A phenylalanine sits on a helix of the ribonuclease P protein component from Pseudomonadota, beside hydrophobic strand residues and several lysines and an arginine. This patch is the site for our nanobody binder. All structures and binding effects here come from computer models, not from measurements.

Target sequence: MTFSRDHRLLTPADYKAVFDGTTCKASAPLILLLARVNTLSQPRLGLVIAKKHVRRAVDRNRIKRIARESFRHHQDLLGNLDIVILARKGLGDLDNAQLHALYQDMWRRLARSASKRARSLNSGPPSSNA

Starting nanobody: QVQLQESGGGLVQAGGSLRLSCAASGNTDSIEIMGWYRQAPGKEREFVAGIIEDVVINYADSVKGRFTISRDNAKNTVYLQMNSLKPEDTAVYYCAVLAYDPSSPKGTSNYWGQGTQVTVSS

Modelled complex:
Amino acid sequence: MTFSRDHRLLTPADYKAVFDGTTCKASAPLILLLARVNTLSQPRLGLVIAKKHVRRAVDRNRIKRIARESFRHHQDLLGNLDIVILARKGLGDLDNAQLHALYQDMWRRLARSASKRARSLNSGPPSSNA
Amino acid sequence: QVQLQESGGGLVQAGGSLRLSCAASGNTDSIEIMGWYRQAPGKEREFVAGIIEDVVINYADSVKGRFTISRDNAKNTVYLQMNSLKPEDTAVYYCAVLAYDPSSPKGTSNYWGQGTQVTVSS
């Protein structure tokens, strides 16, 4: 019996790898996903559900639980991505079915974005020609 | 529509300290992630430190224990306290912001400051 194998969560140190100019993104009014290709053979998930965006702890915990459940069921789609979820205001107002539908849509959009990613290092100040 | 202005750079001897500031103006309510990057001569720009929604503070391994990022929400200002500076820390330091932008195809926009020079003499 397998209890849990692939439930890797990003540590705070791992967030630096996701937060830079080569990050793939999927954005919607209530949620932002950031991702980078990792060197593992499986995806990892980190969650940033700020109190200022989702005030009640019960809602933050529910959002996290459903995110982890949805992530576990979409690992083939997500491949070898390190993913950070950032909540925006209003995410806690969605019920469980709405959250599952949102996560499913966001995983698909993120995977599409990652497939089109460029490998060039073209991050720079906004005033440059890059 | 976010403008960033860095300050606090300069020349300092190895072992010294500097405090960088980055003041944000404009549509500051849209800001989701703030951070510091640096670019040394002849090198690619690298991540230094970041604050994600007040929940997570992250540092590059090369600066852990020496640099501290902090934020004053009332002033929309992020700081980088740099202690125990080394010649290897010499670089132009850039403030960076990831902001929510529903008008952008990606739903976000990146903003960068003009940079502030930090020079650490041996």

Numbering is sequential along each chain, not by an antibody scheme. Each variant is built on and compared with the template, the best design so far.

Problem: The binder's Glu32 in CDR1 forms a salt bridge with target Arg88, and its Thr108 in CDR3 rests on target Lys25 and Leu32. What does Glu32Asp+Thr108Trp do?

Solution: The predicted effect is strongly positive, and this becomes the template. The pose shifts. Asp32 keeps the bridge and adds contact with target Leu32, while Trp108 lies against target Lys25 and Ser27. A shorter acid and a broad ring may both fit better, but their contributions cannot be separated.

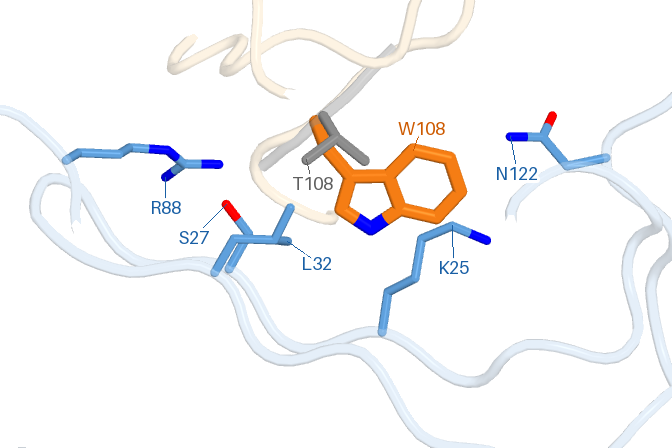
Thr108Trp, old side chain gray and new orange, with target residues including Lys25, Ser27 and Leu32 in blue. Only one of the repeated predictions is pictured each time, with dashes for its possible hydrogen bonds; a bond that most other predictions lack is treated as absent in the text.

Problem: Binder Ile33 in CDR1 packs against target Val18, Phe19 and Leu86, while Val97 in CDR3 only grazes Phe19. How does Ile33Val+Val97Met fare?

Solution: It comes out far behind in the prediction, with no reliable pose. Lost hydrophobic packing or crowding by methionine could be responsible.

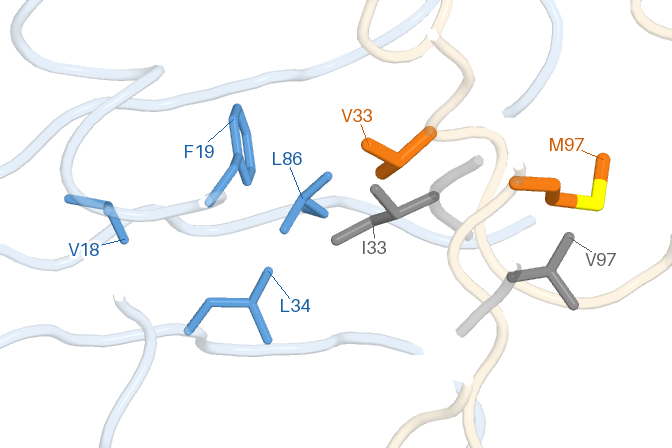
Ile33Val+Val97Met with target Val18, Phe19, Leu34 and Leu86.

Problem: Binder Lys106 in CDR3 brushes target Ser27 and Arg109. What follows from the charge reversal Lys106Glu?

Solution: It is predicted to be harmless, with no real gain, so the template stays. Glu106 still brushes Ser27, and binder Tyr100 picks up target Ala28. Charge seems to matter little here.

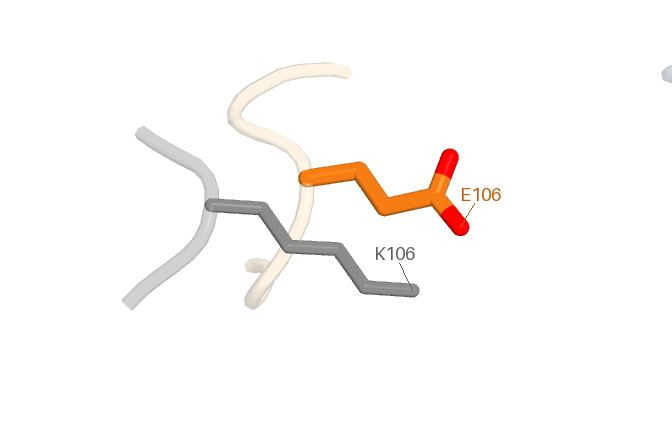
Lys106Glu, with no target residue near enough to draw.

Problem: What about Lys106Ser, at the same lightly touching position?

Solution: The predicted effect is negative. Serine also skims target Ser27, and the contacts do not explain why it fares worse than glutamate.

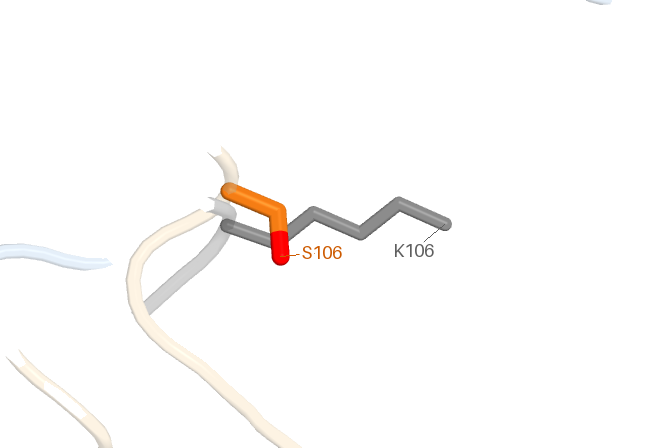
Lys106Ser, with no target residue within drawing range.

Problem: Binder Ile52 in CDR2 sits against target Val48 and Leu86. What is expected of Ile52Thr?

Solution: The change is predicted to be very harmful, leaving no dependable pose. Threonine is smaller and polar, probably a poor match for these aliphatic strand residues.

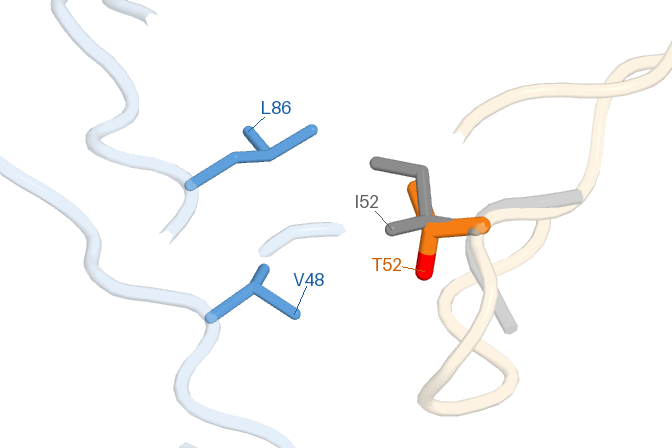
Ile52Thr on the template's pose, with target Val48 and Leu86.

Problem: Binder Asn58 in CDR2 contacts Tyr15 and Lys16 on the target's helix. How does Asn58Asp compare?

Solution: It comes out behind in the prediction. Asp58 touches Lys16 without forming a salt bridge, and Tyr15 passes to binder Ile57. Burying an unpaired charge may be the cost.

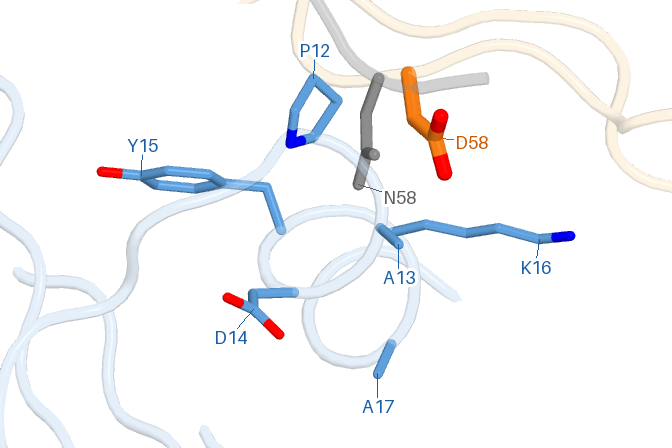
Asn58Asp beside target Pro12, Tyr15 and Lys16.

Problem: Binder Asp32 touches target Leu32 and pairs with target Arg88. What happens with Asp32Thr?

Solution: The predicted effect is strongly negative, and the model finds no convincing pose. Threonine cannot form a salt bridge, which suggests that the acid is an anchor.

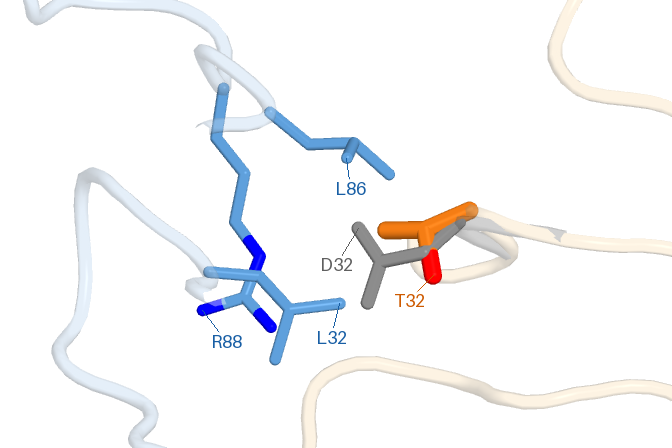
Asp32Thr on the template's pose, with target Leu32, Leu86 and Arg88.

Problem: Binder Met34 in CDR1 has only marginal contact with target Phe19. What does Met34Val do?

Solution: This variant falls far behind in the prediction and lacks a trustworthy pose. So light a contact does not explain that. Methionine here usually points into a nanobody's core and may support the loop.

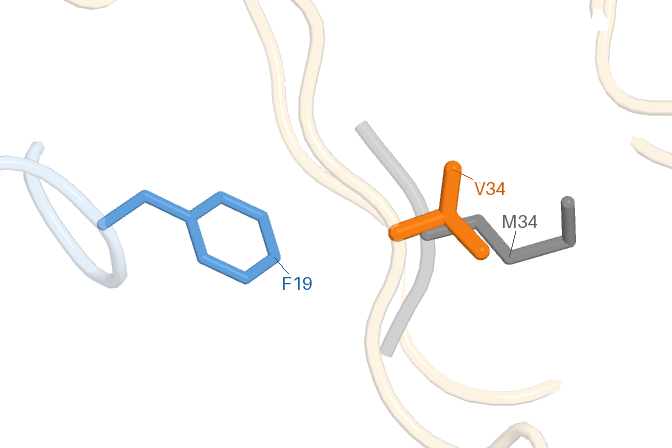
Met34Val on the template's pose, with target Phe19.

Problem: Binder Val56 in CDR2 leans on target Val48. How does the larger ring of Val56Tyr fare?

Solution: It is predicted to be harmless but no better, and is not kept. Tyr56 retains Val48 and reaches target Tyr15, so there seems to be room, though filling it earns nothing.

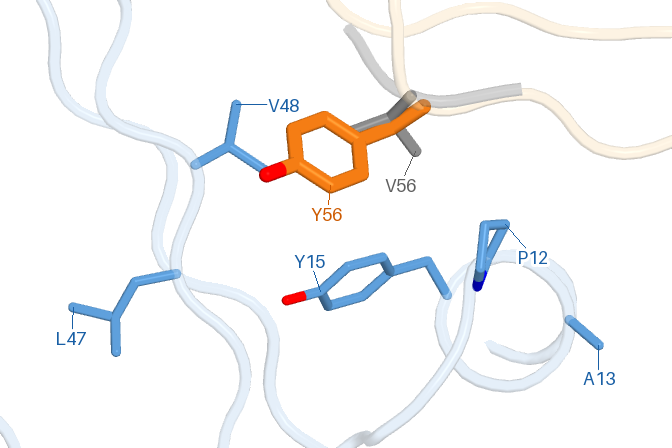
Val56Tyr near target Tyr15 and Val48.

Problem: Binder Gly35 in CDR1 grazes target Phe19, and Tyr100 in CDR3 packs against target Pro29 and Arg88. What is the effect of Gly35Thr+Tyr100Leu?

Solution: The pair is predicted to be very harmful, and no pose is credible. Added bulk near Phe19, loss of the ring, or both could be the cause.

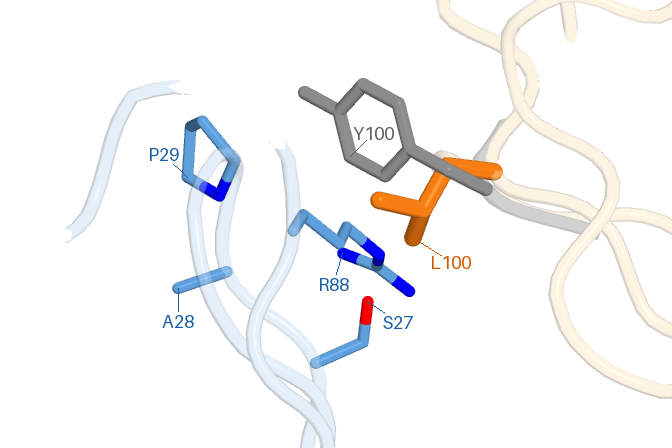
Tyr100Leu on the template's pose, with target Ala28, Pro29 and Arg88.

Problem: What does Tyr100Val do alone, at that contact with target Pro29 and Arg88?

Solution: It comes out far behind in the prediction, with the placement uncertain. An aromatic face suits proline rings and arginine side chains, and valine probably cannot span them.

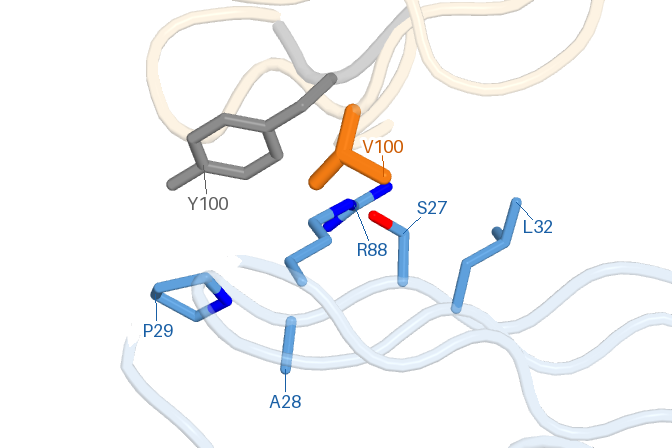
Tyr100Val on the template's pose, with target Pro29, Leu32 and Arg88.

Problem: Binder Ala96, at the base of CDR3, is just within reach of target Phe19. How does Ala96Glu turn out?

Solution: The predicted effect is strongly negative, with no settled pose. A long, charged side chain may not fit this normally tucked-in position.

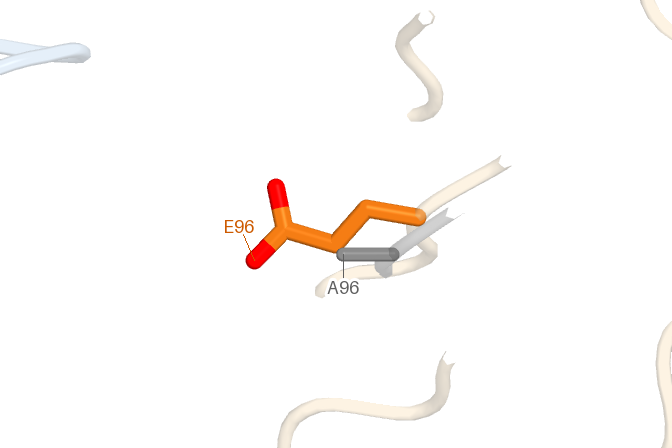
Ala96Glu, with no target residue close enough to show.

Problem: Binder Glu53 in CDR2 contacts target Ala50 and Lys52, forming a salt bridge with the lysine. What does Glu53Leu bring?

Solution: It is predicted to be helpful and joins the template. Leu53 packs against target Val48 and Leu86, binder Val55 gains target Val48 and Ala50, and binder Asp54 takes over the bridge. Although binder Phe47 loses target Lys16, the design apparently gains hydrophobic burial while keeping a charge pair.

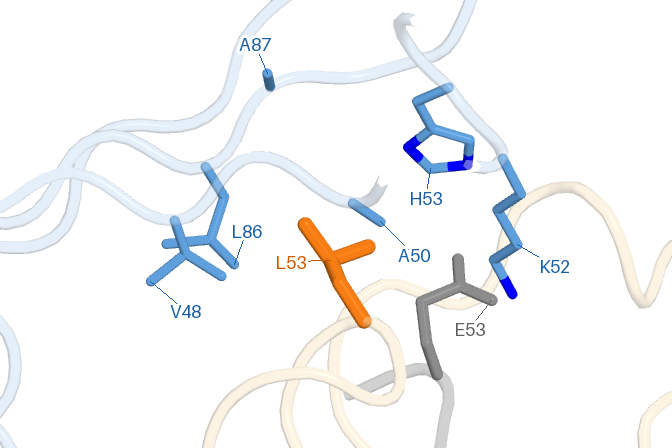
Glu53Leu with target Val48, Ala50, Lys52 and Leu86.

Problem: Binder Val97 skims target Phe19, and Tyr100 now covers target Ala28, Pro29 and Arg88. How does Val97Ile+Tyr100Ser compare?

Solution: It lands far behind in the prediction. The pose moves: Ile97 has no steady target contact, Ser100 merely brushes target Lys16 and Asp20, and binder Tyr37 and Phe47 lose contacts with the helix. Losing the ring is a plausible cause, given Tyr100Val, but Ile97 may contribute.

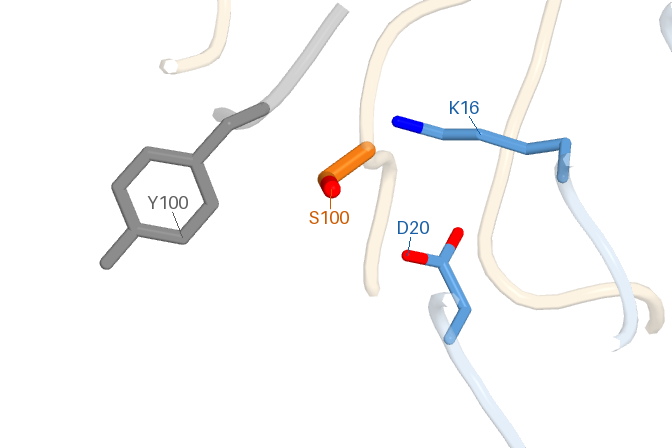
Tyr100Ser with target Lys16 and Asp20, the old binder laid onto the new pose.

Problem: In this template, binder Asn58 hydrogen-bonds to the backbone of target Leu10 and touches target Pro12 and Tyr15. What does Asn58Val do?

Solution: The predicted effect is positive, and the change is carried forward. In a shifted pose, Val58 packs against target Tyr15, Lys16 and Phe19. Binder Ile52 also reaches Phe19, while binder Tyr37 and Phe47 give up helix contacts. Together with Asn58Asp, this suggests that the aromatic face of the helix prefers a nonpolar partner.

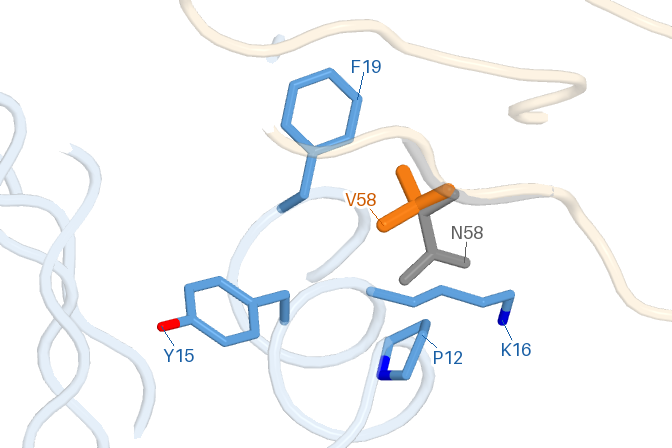
Asn58Val with target Pro12, Tyr15, Lys16 and Phe19, the old binder laid onto the new pose.

Problem: Binder Ile52 now nestles among target Phe19, Val48 and Leu86. What is expected of Ile52His?

Solution: It is predicted to be very harmful, and no reliable pose emerges. Like threonine, histidine probably brings unwelcome polarity to this hydrophobic cluster.

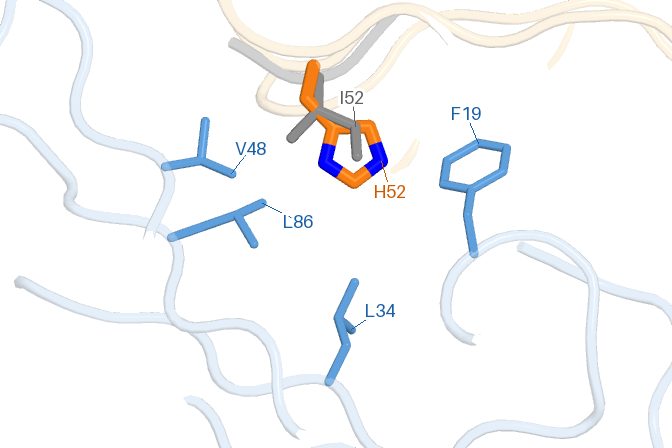
Ile52His on the template's pose, with target Phe19, Leu34, Val48 and Leu86.

Problem: Binder Asp54 in CDR2 forms the salt bridge with target Lys52. How does Asp54Leu fare?

Solution: The variant comes out far behind in the prediction. Leu54 touches the lysine without pairing with its charge, the pose shifts, and binder Val58 loses target Tyr15. With Glu53 already gone, this acid is probably needed.

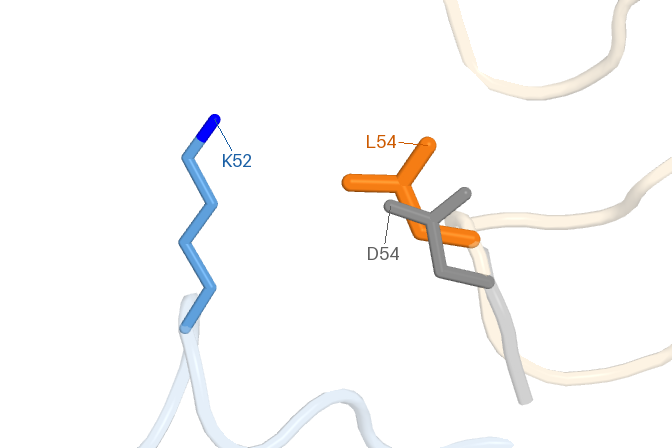
Asp54Leu beside target Lys52.

The best design carries Glu32Asp+Glu53Leu+Asn58Val+Thr108Trp. It comes out far ahead of the start in the prediction, with a confidently modelled interface.

Final nanobody: QVQLQESGGGLVQAGGSLRLSCAASGNTDSIDIMGWYRQAPGKEREFVAGIILDVVIVYADSVKGRFTISRDNAKNTVYLQMNSLKPEDTAVYYCAVLAYDPSSPKGWSNYWGQGTQVTVSS

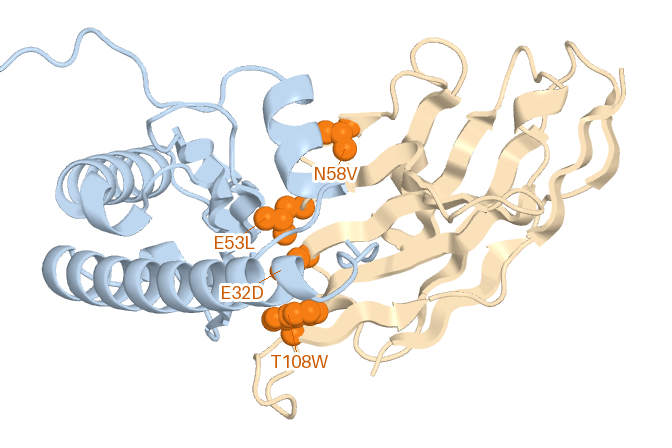
The final complex, target pale blue and binder pale orange, with side chains that differ from the start as orange spheres.

For this target, the predictions favor a hydrophobic center with acids at its edges. Aliphatic side chains at binder positions 33, 52, 53 and 58 cover target Tyr15, Phe19, Val48 and Leu86. Binder Asp32 pairs with target Arg88, and binder Asp54 with target Lys52. Binder Tyr100 supplies a ring against target Pro29 and Arg88. Binder Trp108 lies on target Lys25 and Ser27, though its own contribution is untested.

The predictions disfavor polar replacements at binder position 52, aspartate at 58, removing either edge acid, and shrinking Tyr100. Binder Met34 and Ala96 are also best left alone, despite how little they touch the target.